User: The target is the flagellar biosynthesis regulatory protein FlaF from Ahrensia sp. R2A130.

Target sequence: MIMGQFGYAETNANSGKAARAGERALLRQSIDLLKLAKEQGTQSKAAVEAVYFTNRLWTAFIEDLGGEENRLEPTLRANLISIGISILRSTGRIREGDETAIDEIVEVSGIILDGLR

Starting minibinder sequence: SKEIEKEISKIFLEVLKLLFELIREKEDADDSPEGKKEKKEIKKIMFKVAKKFAQALKSEDDPEKALKIYKDIFEELEEFLKSR

A model of the two together, with the target as the first chain:
């Protein structure tokens, strides 16, 4: 269960709907922070917070997806891990001042948000 | 190289849209023989895509190779979805 890993060890793999709701909430928070970061600039405090949150989110997603207790199908897990790695690389581009990386992460995250419905 | 990286970003987004469309179709398939067959077909292409994603990520220092791999993924996904 991906969602349960962000604040506690509670898992409920048979409640895919609840897991997706939690993951969607975290993705939405990442999107919101990144949009604010774009408005204030890549060197702003908002950008630092957005990058920090997004990195923590995707690092935790990747660790959960790679764990033996994760019950998603292996092919879905592999694809999500690859997407996560790409997002993490893009947050590095934000730290280097590349504002287009913000748009890219927001767009990718939106696709994933819709896919987790 | 900037043009290639921009093209990679565009094709990556298109691949994701198709991949998540496949994921939704797999989730919507029922447990009938036809639904199980559909799940198996989608699982096969998702596995192929996962392998190619890994190859593209390993090609970080060769953007033209990475772009070609992402285009191959897009074409396979598009062809699979069109055939349905």
């Amino acid at each position: 269960m991906i969602m349960g890993q962000f604040g506690y060890a509670e898992t409920n793999a048979n409640s895919g709907k609840a897991a997706r709701a939690g993951e969607r909430a975290l993705l939405r928070q990442s999107i919101d922070l990144l949009k604010l970061a774009k408005e204030q600039g890549t060197q702003s405090k908002a950008a630092v917070e957005a990058v920090y949150f997004t990195n923590r989110l995707w690092t935790a997603f990747i660790e959960d997806l790679g764990g033996e207790e994760n019950r998603l199908e292996p092919t879905l897990r592999a694809n999500l891990i690859s997407i996560g790695i790409s997002i993490l690389r893009s947050t590095g581009r934000i730290r280097e001042g590349d504002e287009t990386a913000i748009d890219e992460i927001v767009e990718v995250s939106g696709i994933i948000l819709d896919g987790l419905r | 190289s900037k043009e290639i990286e921009k093209e990679i970003s565009k094709i990556f987004l298109e691949v994701l849209k198709l991949l998540f469309e496949l994921i939704r179709e797999k989730e919507d398939a029922d447990d009938s023989p036809e639904g199980k067959k559909e799940k198996k077909e989608i699982k096969k292409i998702m596995f192929k895509v996962a392998k190619k994603f890994a190859q593209a990520l390993k090609s970080e220092d060769d953007p033209e190779k990475a772009l070609k791999i992402y285009k191959d993924i897009f074409e396979e996904l598009e062809e699979f979805l069109k055939s349905r």

All structures and outcomes here are computed, not measured by experiment.

Do the binder substitutions Phe20 to Met and Lys26 to Tyr improve the fit with the target?

Model: Yes, predicted binding improves greatly, and this becomes the working design. Both lie in the binder's first helix. Met20 keeps phenylalanine's contact with target Gly115 but loses Ile111 and Ile112. Tyr26 trades a salt bridge to target Glu73 for packing against Glu73 and Leu76. Covering that leucine may help, though neither substitution is tested alone.

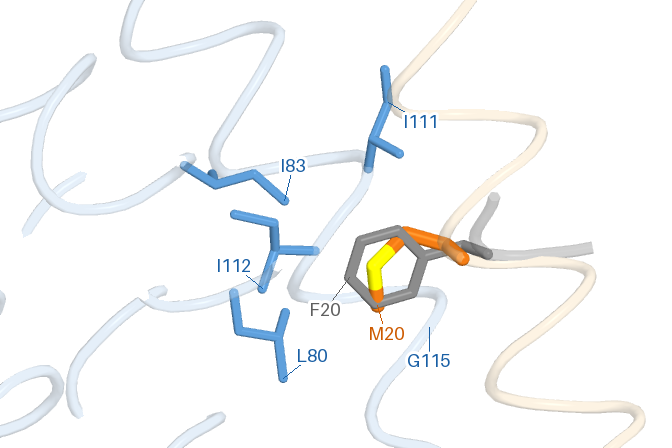
Phe20 to Met near target Ile111, Ile112 and Gly115, with the old side chain gray, the new one orange and target residues blue. Throughout, dashed lines are the polar contacts of just the one model drawn; the discussion ignores those that don't recur across predictions.

User: Is it correct that the Glu38 to Leu variant outperforms the working design?

Model: No, predicted performance is on par, so it is not kept. Neither side chain at this second-helix position makes steady contact with the target.

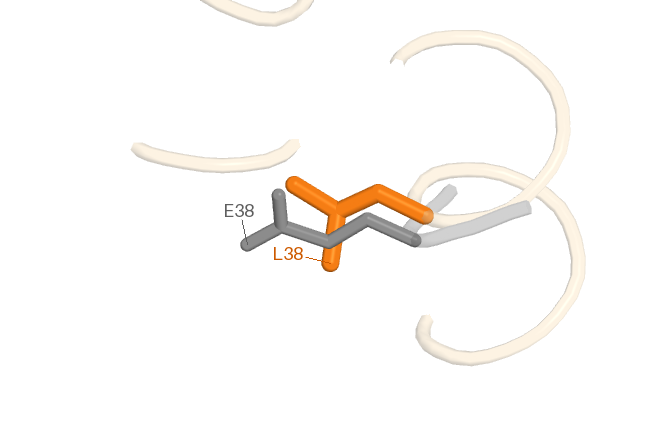
Glu38 to Leu, with no target residue close enough to draw.

User: Say what Glu5 to Gln does to the interaction.

Model: It tightens the predicted interaction and joins the working design. Glu5, early in the first helix, has no steady partner, whereas Gln5 rests against target Arg93. Removing a negative charge near target Glu104 may also help.

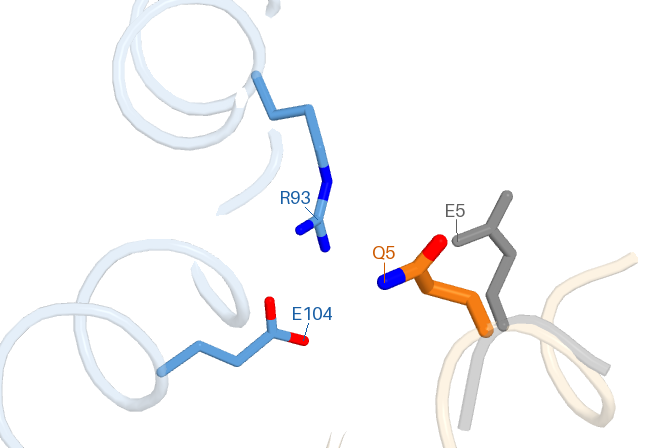
Glu5 to Gln near target Arg93 and Glu104.

User: What does Phe53 to Leu do to affinity?

Model: It sharply reduces predicted affinity and is discarded. From the second helix, Phe53 touches target Ser82 and Ile83, while leucine reaches only Ser82. Binder Gln5 also loses target Arg93. The larger ring seems needed to reach the hydrophobic isoleucine.

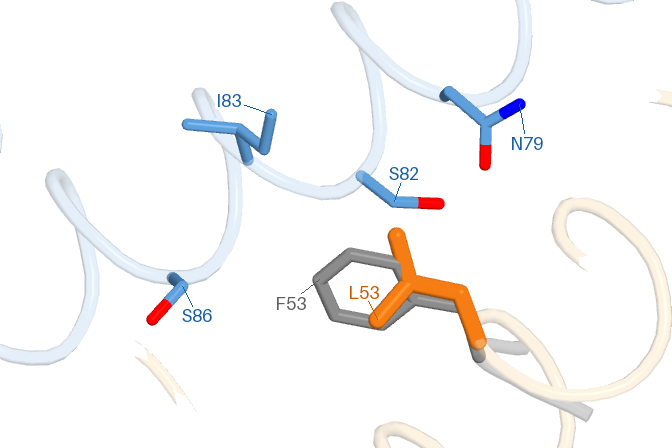
Phe53 to Leu near target Ser82 and Ile83.

User: Imagine a version differing only by Leu16 to Val and Lys43 to Ile. How would it compare?

Model: Its predicted affinity is higher, and both enter the working design. In the first helix, Val16 retains target Ile83, Val108 and Ile111 but gives up Ile112, which binder Met20 picks up. In the second, Ile43 lies against target Glu73 as lysine did. The hydrophobic side chains may nest better, but the credit cannot be divided.

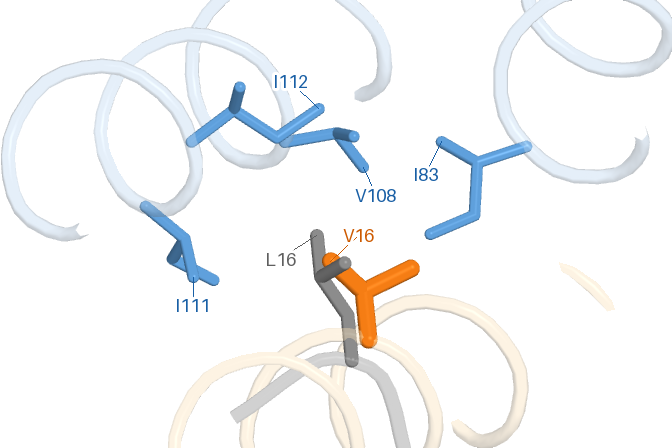
Leu16 to Val among target Ile83, Val108, Ile111 and Ile112.

User: Do Leu13 to Ala and Leu57 to Tyr improve complementarity?

Model: No, predicted binding worsens greatly, and both are dropped. Ala13, in the first helix, keeps target Glu107 but loses Val108. Tyr57, in the second, preserves leucine's packing with target Ser82, Ile85 and Arg89, and swaps a backbone hydrogen bond with Arg89 for bonds to Ser86 and the Ser82 backbone. Binder Met20 and Phe53 lose target Ile111 and Ile83, respectively, so lost hydrophobic contact may be the cost.

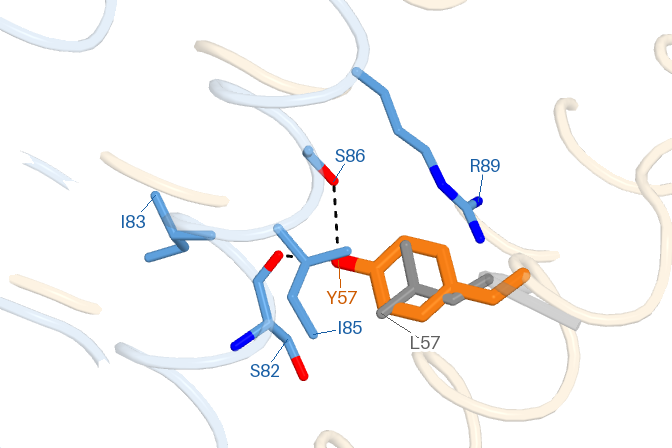
Leu57 to Tyr near target Ser82, Ile85, Ser86 and Arg89.

User: Would I be right that Phe47 to Lys with Leu57 to Asn beats the working design?

Model: No, the two designs are predicted to be level, so neither substitution is adopted. Lys47, in the second helix, touches target Thr75 as phenylalanine did. Asn57 packs only against target Ile85 but adds hydrogen bonds to Ser86, Arg89 and the Ser82 backbone, plausibly offsetting the lost packing.

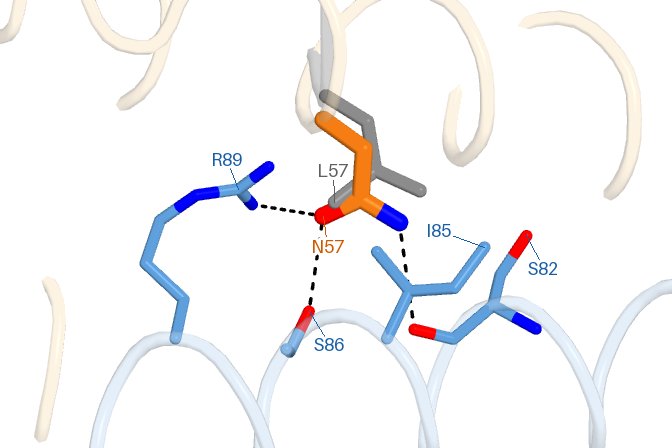
Leu57 to Asn near target Ser82, Ile85, Ser86 and Arg89.

User: Tell me what Ser9 to Phe and Leu57 to Asp do to the interaction.

Model: They loosen it considerably in the prediction and are set aside. Phe9, in the first helix, spreads over target Glu104, Glu107 and Val108 but forfeits serine's hydrogen bond to Glu104. Asp57 exchanges leucine's packing for a salt bridge to target Arg89. Binder Val16 and Met20 also lose hydrophobic contacts. Either substitution could be responsible.

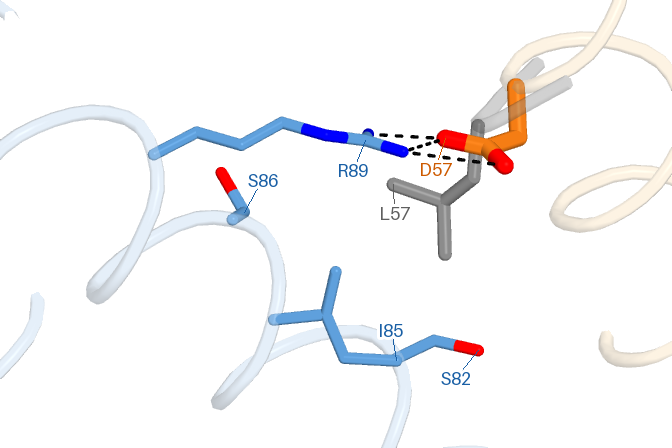
Leu57 to Asp near target Ile85 and Arg89.

User: A basic question: how does Met46 to Trp affect affinity?

Model: Predicted affinity falls steeply, so methionine stays. From the second helix, Met46 nestles against target Leu76 and Asn79. Tryptophan keeps Leu76 and a backbone hydrogen bond with Asn79, but its packing shifts from Asn79 to Glu73 and Thr75. Binder Tyr26 loses target Glu73, suggesting that the bulky ring crowds its neighbor.

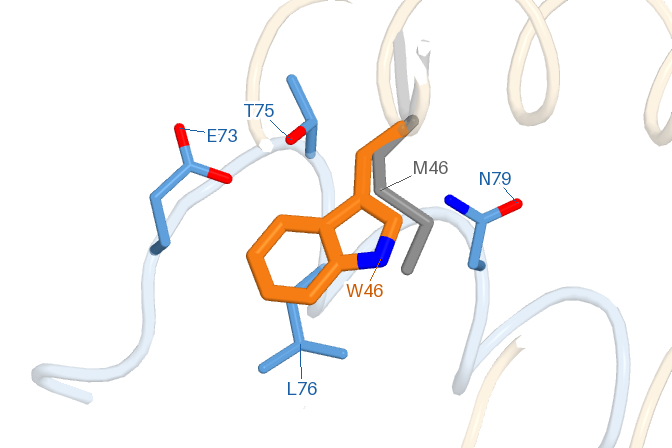
Met46 to Trp near target Glu73, Thr75, Leu76 and Asn79.

User: Suppose the only differences are Phe12 to Gln and Val16 to Trp. How does affinity compare?

Model: It is predicted to be far lower, and the pair is discarded. These first-helix residues normally share target Ile83 and Val108. The variant cannot be placed reliably on the target, so its contacts are unknown. Putting a polar amide on this greasy patch or overfilling it with tryptophan could each be the cause.

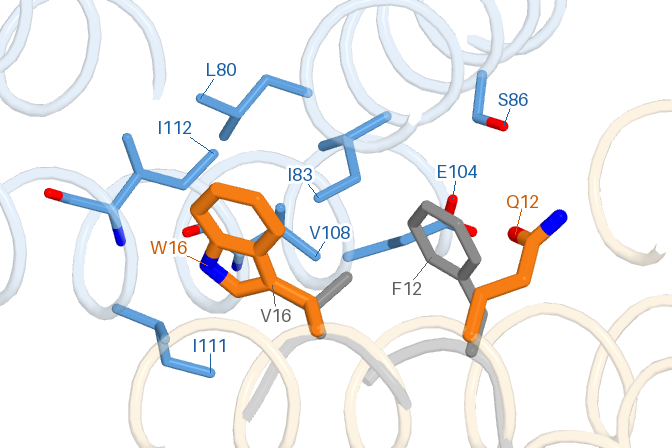
Val16 to Trp and Phe12 to Gln, laid onto the earlier design's pose near target Ile83, Val108 and Ile111.

User: Do Glu27 to Asp and Phe47 to Met improve the fit?

Model: No, predicted binding is essentially unchanged, and the working design stands. The shorter Asp27, in the first helix, loses the salt bridge to target Arg20, while Met47 maintains contact with target Thr75. That bridge appears dispensable, at least in this pairing.

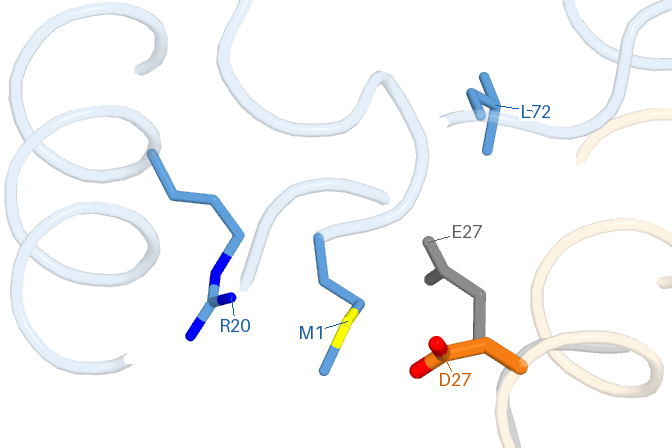
Glu27 to Asp near target Arg20 and Leu72.

User: Is it correct that Ala50 to Ile with Leu57 to Met outperforms the working design?

Model: No, it is predicted to underperform by a wide margin and is not kept. In the second helix, Ala50 only grazes target Ala78 and Asn79, whereas isoleucine presses against Thr75 and Ala78. Met57 keeps the backbone hydrogen bond with target Arg89 but none of leucine's packing, and binder Leu19 loses target Asn79. Crowding at 50 or lost contact at 57 could explain it.

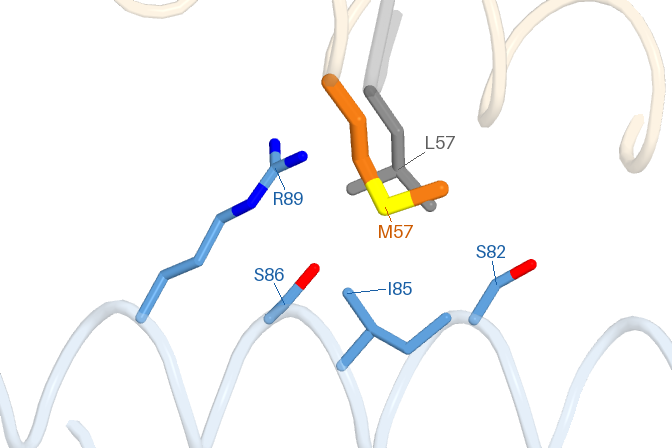
Leu57 to Met near target Ser82, Ile85 and Arg89.

User: Say what Val16 to Ala and Met46 to Ile do to the interaction.

Model: They greatly loosen the predicted interaction and are dropped. The binder settles in a different pose. Ala16 leaves target Ile83, Val108 and Ile111 and just brushes Ser82 and Ser86, while Ile46 meets target Ala78 instead of Leu76 and Asn79. Both original side chains may help anchor the binder.

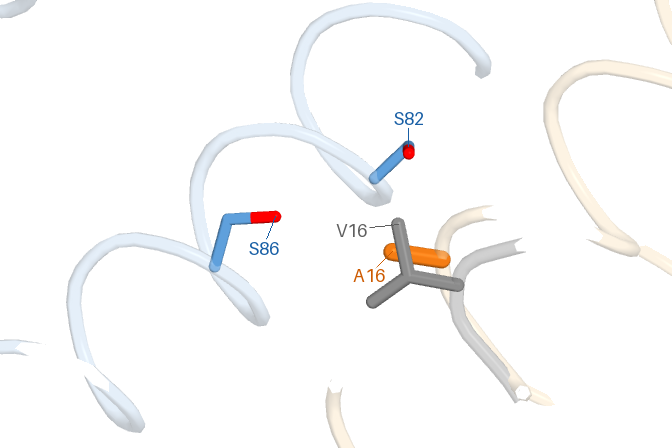
Val16 to Ala near target Ser82 and Ser86, with the old binder laid onto the new pose.

User: What does Leu19 to Phe do to affinity?

Model: It reduces predicted affinity sharply, so leucine stays. Leu19, in the first helix, touches target Asn79. Phenylalanine adds Leu76, Leu80 and Ile83, but binder Ile23 loses target Leu76. The ring probably intrudes on space that is already well filled.

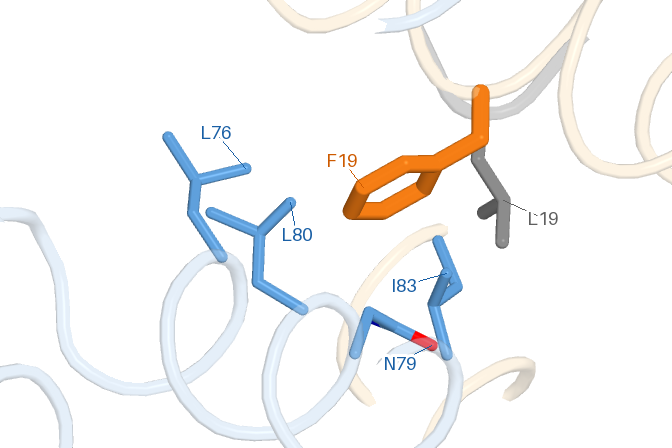
Leu19 to Phe among target Leu76, Asn79, Leu80 and Ile83.

User: Imagine changing only Glu60 to Asp. How would that compare?

Model: Predicted affinity is comparable, and glutamate is retained. From this binder loop, either acid lies against target Arg89 and forms a salt bridge, so length seems to matter little.

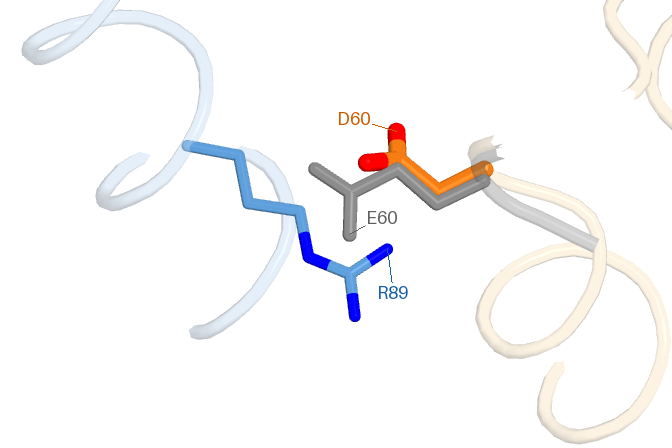
Glu60 to Asp beside target Arg89.

User: Does Ile23 to Arg improve complementarity?

Model: No, predicted binding is much worse, and it is discarded. Ile23, in the first helix, sits against target Leu76 and Leu80. Arginine keeps Leu76 and hydrogen-bonds to the backbone of target Gly115, but loses Leu80. That bond probably cannot repay placing a charge among leucines.

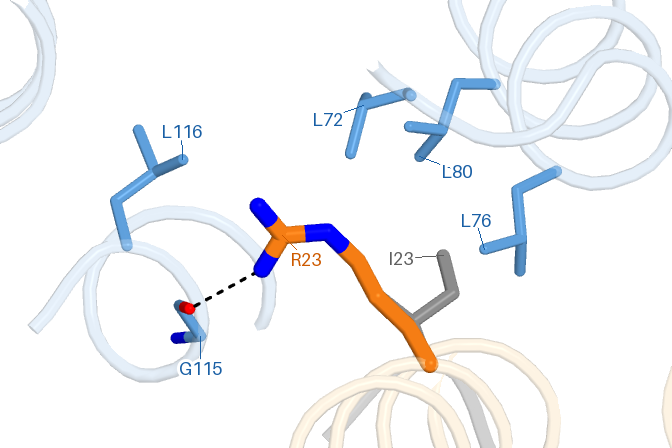
Ile23 to Arg near target Leu76, Leu80 and Gly115.

User: Is it fair to say that Phe47 to Tyr with Ala50 to Val outperforms the working design?

Model: No, predicted performance is on par, and neither is adopted. Tyr47 keeps the contact with target Thr75, while Val50 meets target Thr75 and Ala78 more fully than alanine does, without evident benefit.

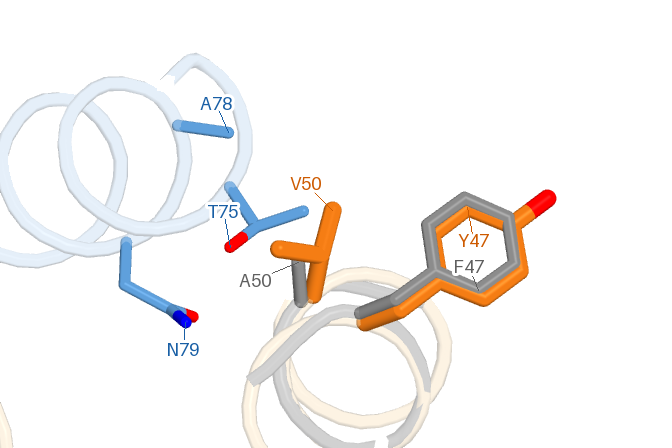
Ala50 to Val and Phe47 to Tyr near target Thr75, Ala78 and Asn79.

User: Which design is best overall, and what does this target want?

Model: The best carries Glu5 to Gln, Leu16 to Val, Phe20 to Met, Lys26 to Tyr and Lys43 to Ile. It is predicted to bind far better than the start, with a confidently modelled interface.

Final sequence: SKEIQKEISKIFLEVVKLLMELIREYEDADDSPEGKKEKKEIIKIMFKVAKKFAQALKSEDDPEKALKIYKDIFEELEEFLKSR

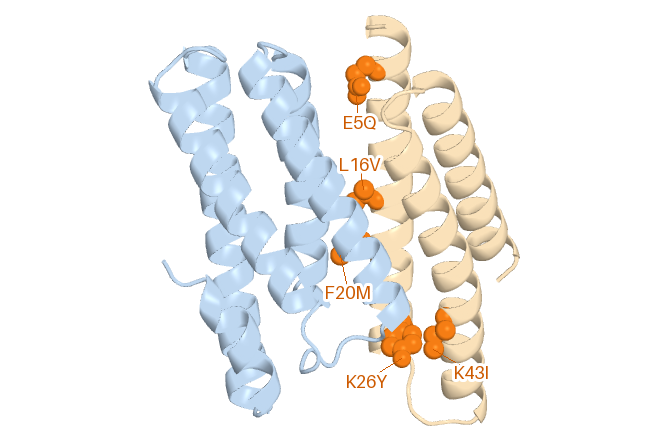
The final complex, with the target pale blue, the binder pale orange and side chains that differ from the start as orange spheres.

The predictions favor closely sized hydrophobic side chains. Binder Phe12, Leu13, Val16, Met20 and Phe53 cover the target patch of Ile83, Val108, Ile111 and Ile112, while binder Leu19, Ile23, Tyr26 and Met46 cover target Leu76, Asn79 and Leu80. Single substitutions most clearly support an aromatic ring at 53, leucine at 19, a nonpolar residue at 23 and methionine at 46.

At the edges, the predictions favor neutral glutamine at binder position 5 and accept either acid at 60, facing target Arg89. In paired substitutions, 47 tolerates varied side chains, 50 accepts valine, and 57 accepts hydrogen-bonding asparagine in place of leucine. They disfavor bulky rings at 19 and 46, arginine at 23 and shrinking Phe53, and, with less certainty, either alanine or tryptophan at 16.